# Design review: a nanobody against a Pseudooceanicola MarR-type protein

The target was an HTH marR-type domain-containing protein from Pseudooceanicola, and the sequence used may represent only one domain of it.

Target sequence: MFDFAATLPHWINRLSFQIRATAQAGFSEAGLDLAPEEWAVLMVLWGRGPQRMTDLAAVTLRDRTTVTRIVDRMVKKGLVLRRAPDEDRRVVAIAATEAADALRPRVLAVIEPLIAQAMAGIPPEAAATALSVLRQISANLEPPSPSG

Starting nanobody (VHH) sequence: QVQLVESGGGSVQAGGSLRLSCAASGYTDSLAEMGWFRQAPGKEREGVAALTVESGYPYYADSVKGRFTVSLDNAKNTVYLQMNSLKPEDTALYYCAASEVNYGFTLRSQLFQYWGQGTQVTVSA

The predicted pose of the binder on its target:
């Protein structure tokens, strides 16, 4: 008998919603005006530094138009800025602003305890195995590369 | 398995500097975060500084910001902790730690898989 609750796709989808809802509730309680997609962008920028628009689209698995709209909103909120090197104006890098960096301690004060709670009782090596499995599933779902 | 070996500890007067090193060996290709923790006598181990291996992006405990710098030499699989303007409160056993999972700016010891033996830092008044 098929048990829907015993499937990996079910739990992956469930956790996606739980994580977003839990983080959003934490931000609201802390008085932080951050949407889930805005928080995701900031976490990438804080972790990797400035990113090209194409890199943000790839990491978030969103189309370029959607990422542009999110970035435009974040620019208006003073959270990110666009810059283009003088040499190649087609290259747009998105960077967190000083105002966003000033929010970082408050954002991390919300997120860090939630991660610790979610990971409670899980040995770190089990978490590493889970990450490896999720990455492999993701890789298996990607379209085949062009030959060679 | 990953092995971490710390060096560079010692005694110094307040206001002085020390540089700690942590060499990683073994199956290090999967490491995502590396960092430093410390434990003073009678206290719980606390996070000091860490960085992401992919980008070298650093993060610090509030008590050391502006004084300590964490960095990574990928060619040598070595993480460093430059400690400036040392205070007696920095006296502790300093541990190198590493994880295969990037938890996004956490300095919580229970999330790290691999640990060195520790190196003593003593700061006298």
């Amino acid at each position: 008998m098929f048990d829907f609750a015993a499937t990996l796709p079910h739990w992956i989808n469930r956790l996606s919603f739980q994580i977003r809802a839990t983080a959003q509730a934490g931000f609201s309680e802390a008085g932080l005006d951050l949407a889930p997609e805005e928080w995701a962008v900031l976490m990438v920028l804080w972790g990797r530094g400035p990113q090209r628009m194409t890199d943000l689209a790839a990491v978030t698995l969103r189309d370029r138009t959607t990422v542009t709209r999110i970035v435009d909103r974040m620019v208006k909120k003073g959270l990110v800025l666009r810059r283009a090197p003088d040499e190649d104006r087609r290259v747009v890098a998105i960077a967190a602003t000083e105002a966003a960096d000033a929010l970082r301690p408050r954002v991390l004060a919300v997120i860090e305890p939630l991660i610790a709670q979610a990971m409670a009782g899980i040995p770190p090596e089990a978490a590493a195995t889970a990450l490896s499995v999720l990455r492999q599933i993701s890789a298996n779902l990607e379209p085949p590369s062009p030959s060679g | 398995q990953v092995q971490l070996v710390e060096s560079g500890g010692g005694s110094v007067q307040a206001g002085g500097s020390l540089r700690l090193s942590c060499a990683a060996s073994g199956y290090t290709d999967s490491l995502a975060e590396m960092g430093w923790f410390r434990q003073a006598p009678g206290k719980e181990r606390e996070g000091v500084a860490a960085l992401t291996v992919e980008s070298g992006y650093p993060y610090y405990a509030d008590s050391v910001k502006g004084r300590f710098t964490v960095s990574l030499d990928n060619a040598k699989n070595t993480v460093y902790l430059q400690m400036n303007s040392l205070k007696p409160e920095d006296t502790a056993l300093y541990y190198c730690a590493a994880s295969e999972v990037n938890y996004g700016f956490t300095l919580r010891s229970q999330l790290f898989q691999y640990w060195g033996q520790g190196t003593q830092v003593t700061v006298s008044a």

The site was a helical surface. At one end lay target Met43, Trp46, Gly47 and Arg48, near Arg104 and Leu108. From there it ran past the acidic Glu112 to a largely nonpolar patch of Ile115, Ala116, Met119, Pro124, Ala127, Ala128 and Leu131. The starting binder met the Trp46 end with Ser55 and Tyr57 of CDR2, while CDR3 supplied the rest of the interface. Residues are numbered sequentially along each chain, not by an antibody convention.

All structures and changes in binding described here were computed from predicted interfaces, and none was measured. Each step made one or more swaps in the parent, the best binder design up to that point.

## 1. Arg108→Lys

The CDR3 swap Arg108→Lys was predicted to weaken binding, and the parent was kept. Binder Arg108 had formed a salt bridge with target Glu112 and rested against Ala116. The variant could not be placed confidently on the target. Since lysine retains the positive charge, arginine's reach and broad hydrogen-bonding head probably mattered too.

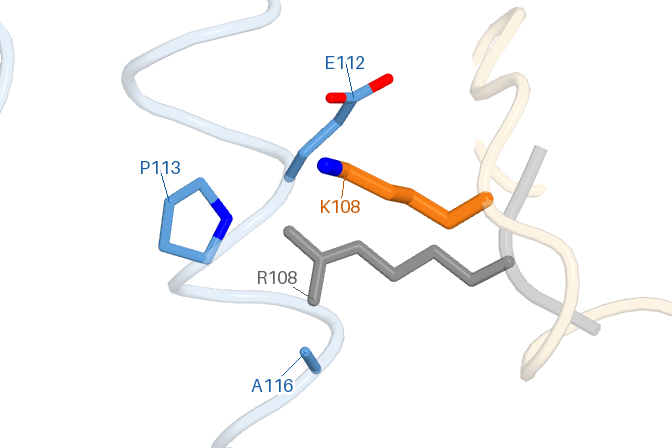
Binder Arg108→Lys beside target Glu112, Pro113 and Ala116, with the old side chain in gray, the new one in orange and target residues in blue. Here and below, any dashes link polar atoms that lie close in one sampled model; the text counts only contacts that most of the models share.

## 2. Tyr57→Asp and Leu111→Ile

With Tyr57→Asp in CDR2 and Leu111→Ile in CDR3, the modelled interface deteriorated sharply, and both were dropped. Binder Tyr57 had lain against target Trp46 and Arg104, hydrogen-bonding to the latter, while binder Leu111 had touched target Met119. No reliable pose emerged. Aspartate may have offered too little nonpolar surface, or isoleucine's branching may have fitted poorly, but the two effects could not be separated.

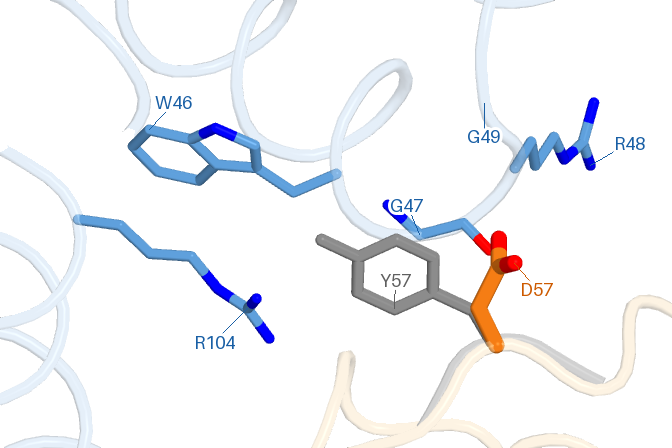
Binder Tyr57→Asp, laid onto the parent's pose, near target Trp46, Arg48 and Arg104.

## 3. Tyr103→Gln

Tyr103→Gln in CDR3 was predicted to be strongly deleterious and was not kept. The tyrosine had covered target Ile115 and Met119, both hydrophobic. The variant's placement was uncertain, but a flexible, polar amide was plausibly a poor substitute for a flat ring on this surface.

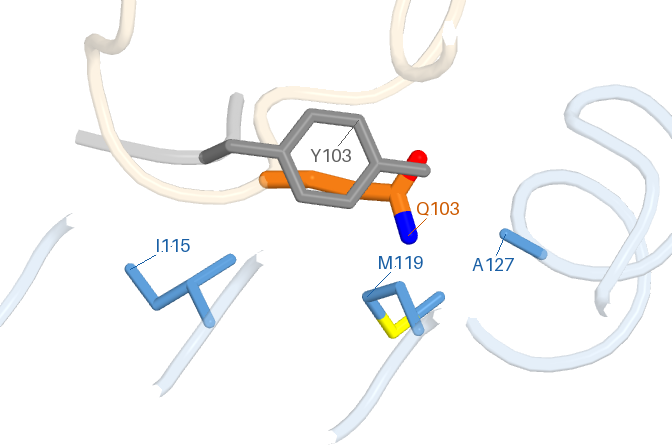
Binder Tyr103→Gln, superimposed on the parent's pose, with target Ile115, Met119 and Ala127.

## 4. Gln110→Ile and Gln113→Arg

The modelled interaction became much weaker with the CDR3 swaps Gln110→Ile and Gln113→Arg, so the parent stood. Binder Gln110 had only grazed target Ala116 and Pro124, whereas binder Gln113 had sat against that proline. The variant gave no dependable complex. Either swap might have disturbed the loop, and these modest contacts did not explain so large a loss.

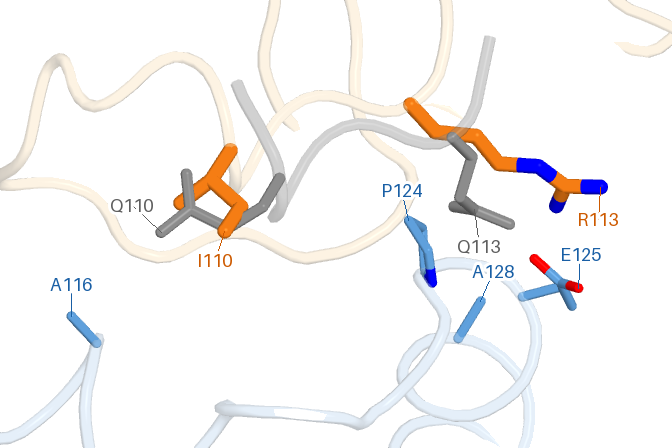
Binder Gln110→Ile and Gln113→Arg near target Ala116, Pro124, Glu125 and Ala128.

## 5. Val101→Phe

Val101→Phe in CDR3 was predicted to weaken binding greatly, and valine stayed. It had nestled against target Ala127, Ala128 and Leu131. Phenylalanine is also nonpolar, yet no convincing pose was found for the variant. The likeliest reading was that the target's alanines let the loop approach closely, leaving too little room for a ring.

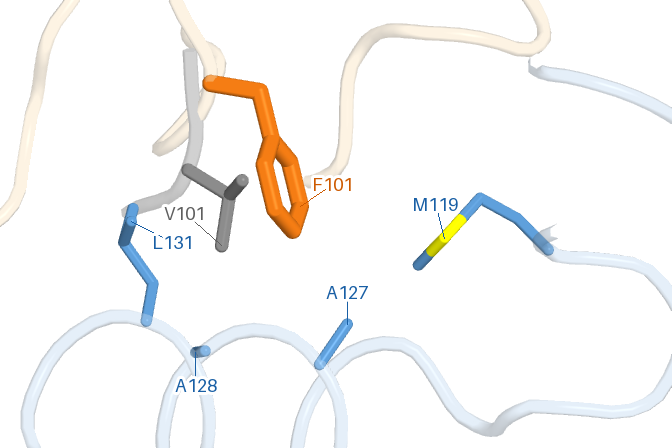
Binder Val101→Phe among target Met119, Ala127, Ala128 and Leu131.

## 6. Phe105→Arg

After Phe105→Arg in CDR3, the modelled interface deteriorated severely, and the swap was discarded. The phenyl ring had sat among target Met43, Trp46, Gly47, Arg104 and Leu108. The new contacts could not be established, but arginine would presumably have brought a charge into mostly nonpolar surroundings, close to the like charge of target Arg104.

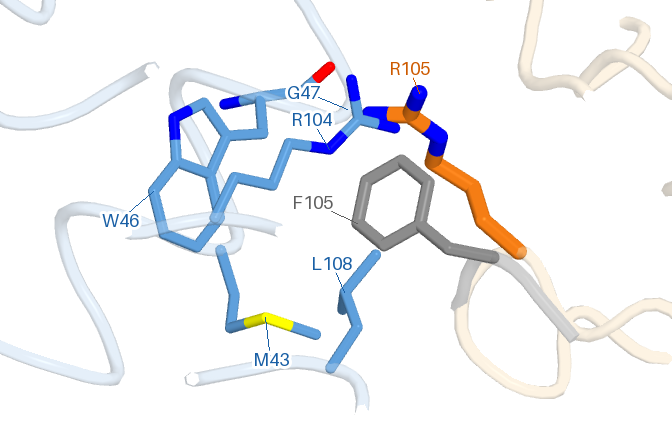
Binder Phe105→Arg, laid onto the parent's pose, with target Met43, Trp46, Gly47, Arg104 and Leu108.

## 7. Tyr59→Phe and Leu107→Tyr

Together, Tyr59→Phe in CDR2 and Leu107→Tyr in CDR3 were predicted to be highly deleterious, and neither went forward. Binder Tyr59 had just brushed target Arg104, and binder Leu107 had hydrogen-bonded to target Glu112 through its backbone. A side-chain swap need not break such a bond, so with no trustworthy pose for the variant, the cause remained unclear.

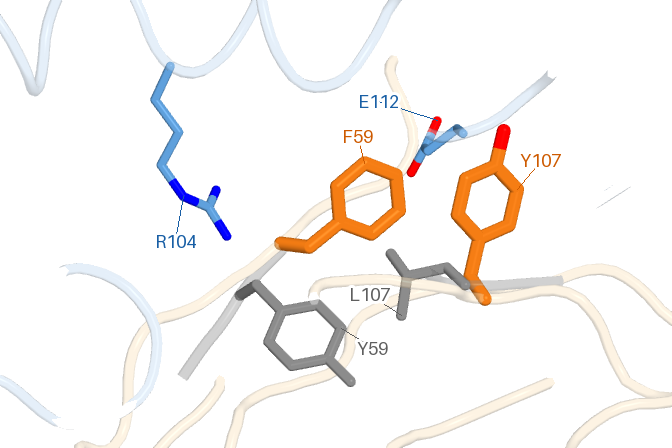
Binder Tyr59→Phe and Leu107→Tyr with target Arg104 and Glu112.

## 8. Thr106→Lys

Thr106→Lys in CDR3 made the modelled interaction far weaker, leaving the parent unchanged. Threonine had both touched and hydrogen-bonded to target Glu112. Lysine could in principle pair with that glutamate, but the variant had no well-defined binding mode. A short hydroxyl-bearing side chain apparently suited the spacing better than a long, charged one.

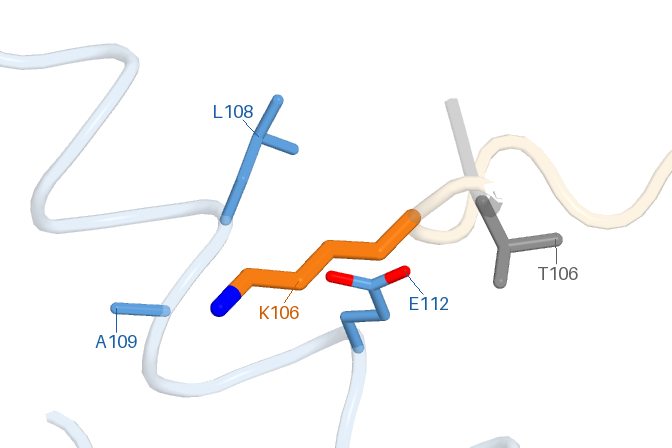
Binder Thr106→Lys, overlaid on the parent's pose, beside target Leu108, Ala109 and Glu112.

## 9. Ser55→Asp and Leu111→Gln

Ser55→Asp in CDR2 with Leu111→Gln in CDR3 was predicted to weaken binding markedly, and the pair was set aside. Binder Ser55 had hydrogen-bonded to the backbone of target Gly47 and leaned on Arg48, and binder Leu111 had met target Met119. The variant could not be positioned reliably. Aspartate lacks serine's hydroxyl donor, and glutamine makes a nonpolar contact polar, so either could have been responsible.

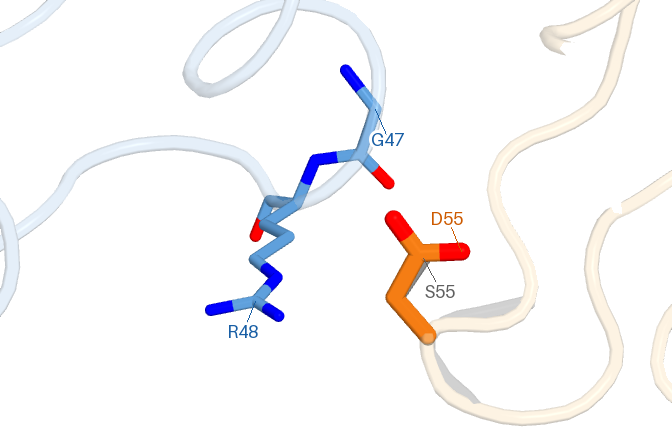
Binder Ser55→Asp, laid onto the parent's pose, next to target Gly47 and Arg48.

## 10. Tyr57→Met

Tyr57→Met in CDR2 was predicted to be beneficial, and this variant became the parent. Methionine kept the packing against target Trp46 and Arg104 but gave up the hydrogen bond to Arg104. Elsewhere, binder Phe105 lost contact with target Gly47. Nonpolar packing therefore seemed more important at position 57 than the hydrogen bond, with the flexible thioether perhaps fitting better against the tryptophan. That reading was also compatible with the aspartate variant in step 2.

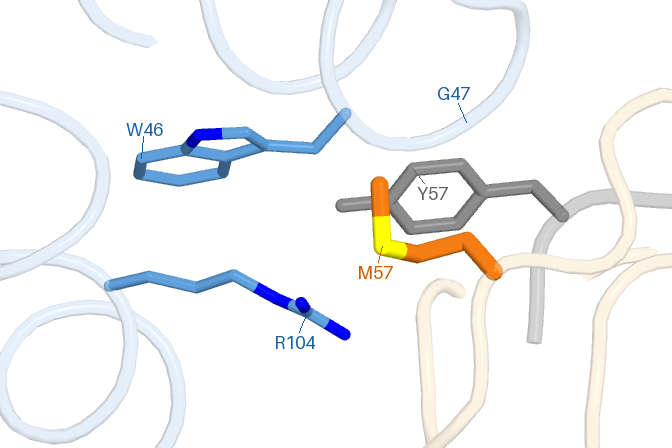
Binder Tyr57→Met with target Trp46, Gly47 and Arg104.

## 11. Leu111→Phe

With Leu111→Phe in CDR3, the modelled interaction got much weaker, and the parent kept its leucine. Where leucine had touched target Met119, phenylalanine reached Ile115 and Ala116 as well. These contacts did not account for the result, a reminder that touching more of the target need not mean fitting it better.

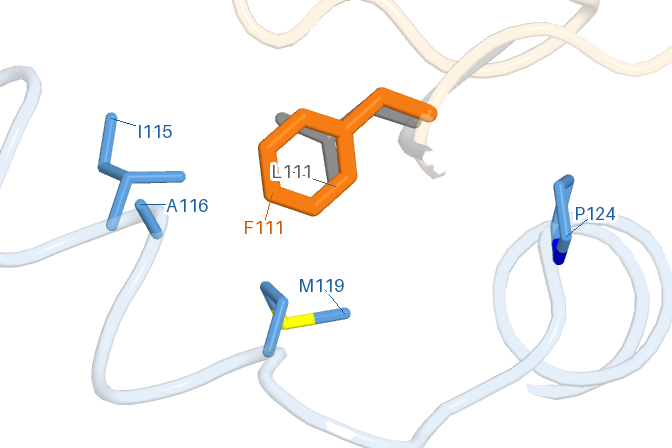
Binder Leu111→Phe near target Ile115, Ala116, Met119 and Pro124.

## 12. Phe112→Trp

Phe112→Trp in CDR3 was predicted to be deleterious and was not adopted. Both rings made only glancing contact with target Pro124, so the interface offered no direct explanation. The bulkier indole may have disturbed the binder's own packing at the base of the loop.

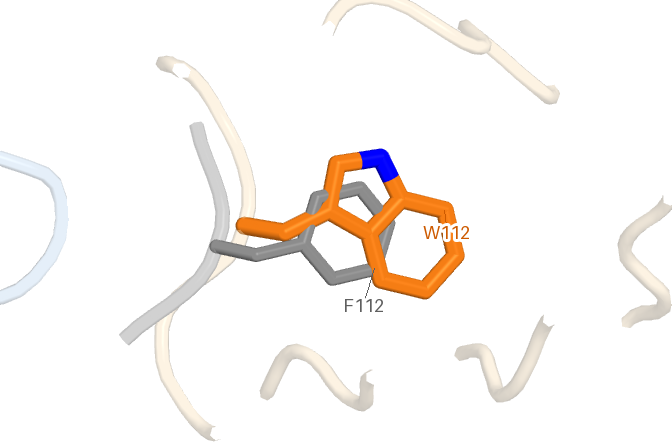
Binder Phe112→Trp, with no target residue close enough to be drawn.

## 13. Gly104→Phe

Gly104→Phe in CDR3 improved the modelled interface and was carried forward alongside Met57. Glycine, having no side chain, had scarcely reached target Met43 and Leu108. The new ring packed against target Met43 and Ile115, probably filling unused hydrophobic space between them. The gain came even though binder Thr106 lost its hydrogen bond to target Glu112.

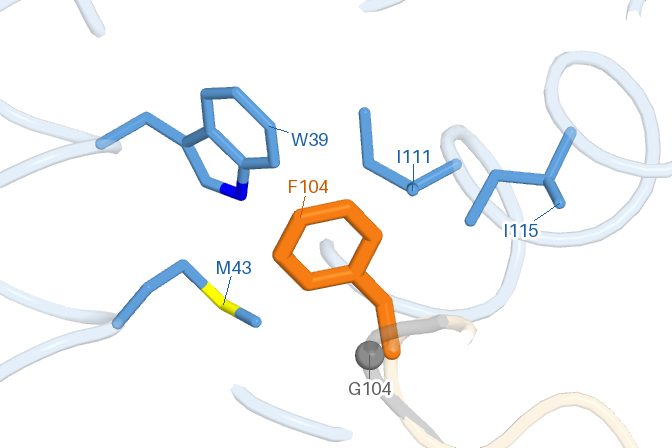
Binder Gly104→Phe among target Trp39, Met43, Ile111 and Ile115.

## 14. Glu100→Met and Tyr103→Ile

The CDR3 swaps Glu100→Met and Tyr103→Ile were predicted to weaken binding severely, and both were rejected. Binder Glu100 had rested on target Ala128, and binder Tyr103 on target Ile115 and Met119. No credible pose was obtained. Losing the ring at position 103 echoed step 3, although the swap at position 100 could also have contributed.

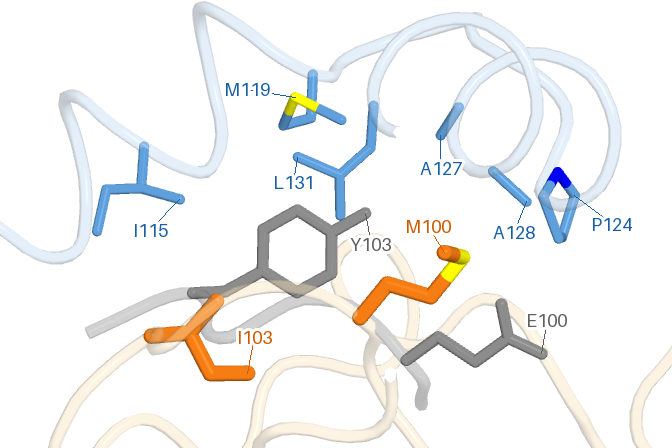
Binder Glu100→Met and Tyr103→Ile near target Ile115, Met119, Ala127, Ala128 and Leu131.

## 15. Tyr103→His

Tyr103→His was predicted to be roughly neutral, so the parent retained tyrosine. Histidine held the contact with target Met119 but lost the one with Ile115. Set beside the glutamine and isoleucine variants, this suggested that a flat aromatic ring against the methionine was the main requirement. Binder Phe104, which now also reached target Ile115, may have made the lost contact dispensable.

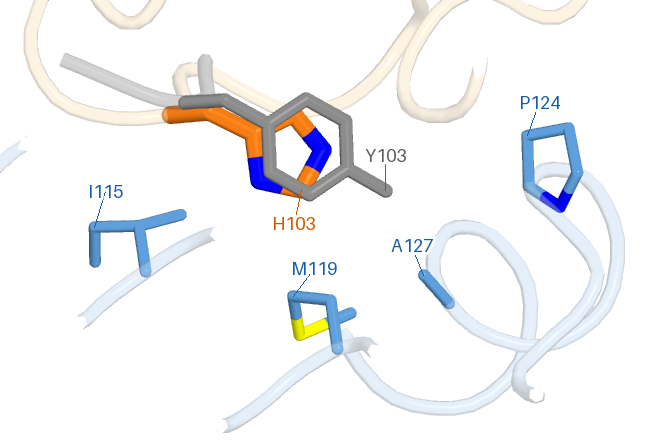
Binder Tyr103→His with target Ile115, Met119, Pro124 and Ala127.

## 16. Phe104→Tyr and Leu111→Phe

Phe104→Tyr combined with Leu111→Phe was predicted to strengthen binding, and both CDR3 swaps entered the parent. Binder Tyr104 kept the contacts with target Met43 and Ile115 and added Trp39 and Ile111. Binder Phe111 lay against target Ala116 as well as Met119. Meanwhile, binder Thr106 regained its hydrogen bond to target Glu112, and binder Tyr103 lost contact with target Ile115.

Leu111→Phe alone had been strongly deleterious in the predictions of step 11, when binder position 104 was still glycine. The tyrosine may have outweighed a continuing cost, or a ring at 104 may have reseated the loop so that Phe111 fitted. Neither swap could be credited separately.

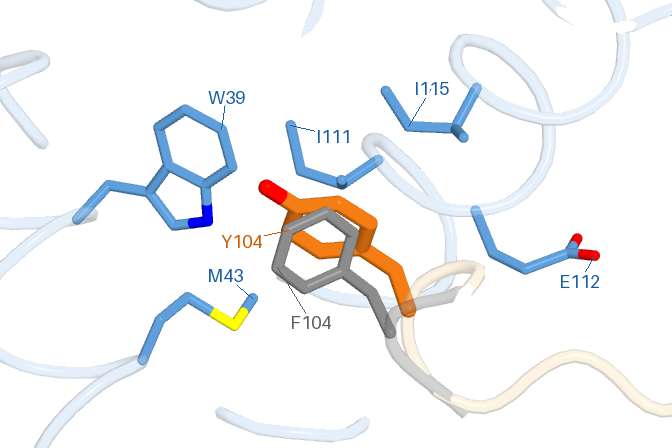
Binder Phe104→Tyr among target Trp39, Met43, Ile111, Glu112 and Ile115.

## 17. Phe111→Tyr

Phe111→Tyr made the modelled interface deteriorate sharply, and phenylalanine was retained. Tyrosine formed a hydrogen bond to the backbone of target Ala116 but lost the packing against Ala116 and Met119. The hydrogen bond between binder Thr106 and target Glu112 also disappeared. The hydroxyl appeared to shift the ring off its nonpolar seat, at a cost the new bond did not repay.

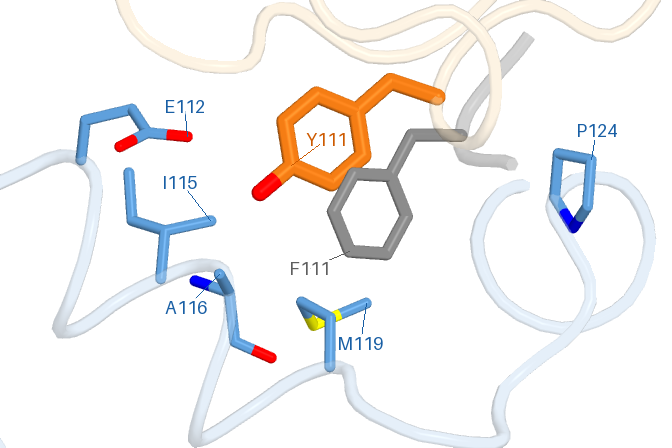
Binder Phe111→Tyr near target Glu112, Ile115, Ala116, Met119 and Pro124.

## The final design

The best design came from step 16 and carried Tyr57→Met, Gly104→Tyr and Leu111→Phe relative to the start.

Final sequence: QVQLVESGGGSVQAGGSLRLSCAASGYTDSLAEMGWFRQAPGKEREGVAALTVESGMPYYADSVKGRFTVSLDNAKNTVYLQMNSLKPEDTALYYCAASEVNYYFTLRSQFFQYWGQGTQVTVSA

Its modelled interaction was far stronger than that of the starting nanobody, although the interface was predicted with only moderate confidence. Some unchanged residues had also shifted their contacts. Binder Glu54 formed a salt bridge with target Arg48, the backbone of binder Pro58 hydrogen-bonded to target Arg104, and binder Phe105 packed only against target Leu108.

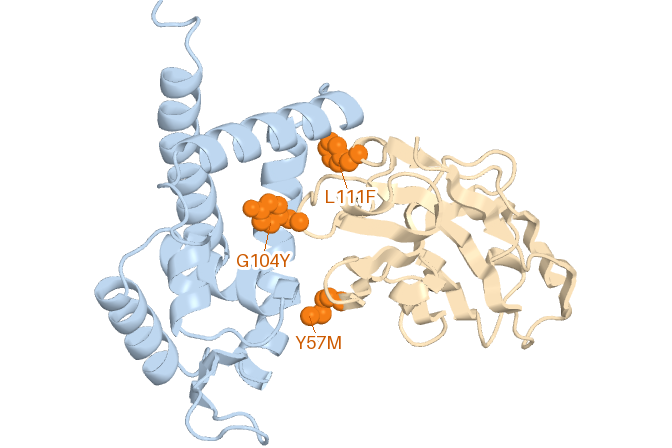
The whole final complex, with the target in pale blue, the binder in pale orange and the side chains that differ from the start as orange spheres.

## What this target wants from a binder

The predictions favored well-fitted nonpolar packing, mostly from CDR3. The clearest gains came from an aromatic ring at binder position 104, against target Met43 and Ile115, and from methionine at binder position 57, against target Trp46 and Arg104. Elsewhere on the binder, they favored a compact valine at 101, tyrosine or histidine at 103, and phenylalanine at 105. Position 111 appeared to need a nonpolar side chain against target Met119, with phenylalanine favored only in the company of binder Tyr104. Around target Glu112, binder Thr106 and Arg108 were each preferred to lysine.

The predictions argued against glutamine at binder position 103, arginine at 105, extra bulk at 101 or 112, and tyrosine at 111. Overall, they favored side chains that matched the shape of the target's hydrophobic surface, and an added contact, a complementary charge or a new hydrogen bond was not enough on its own.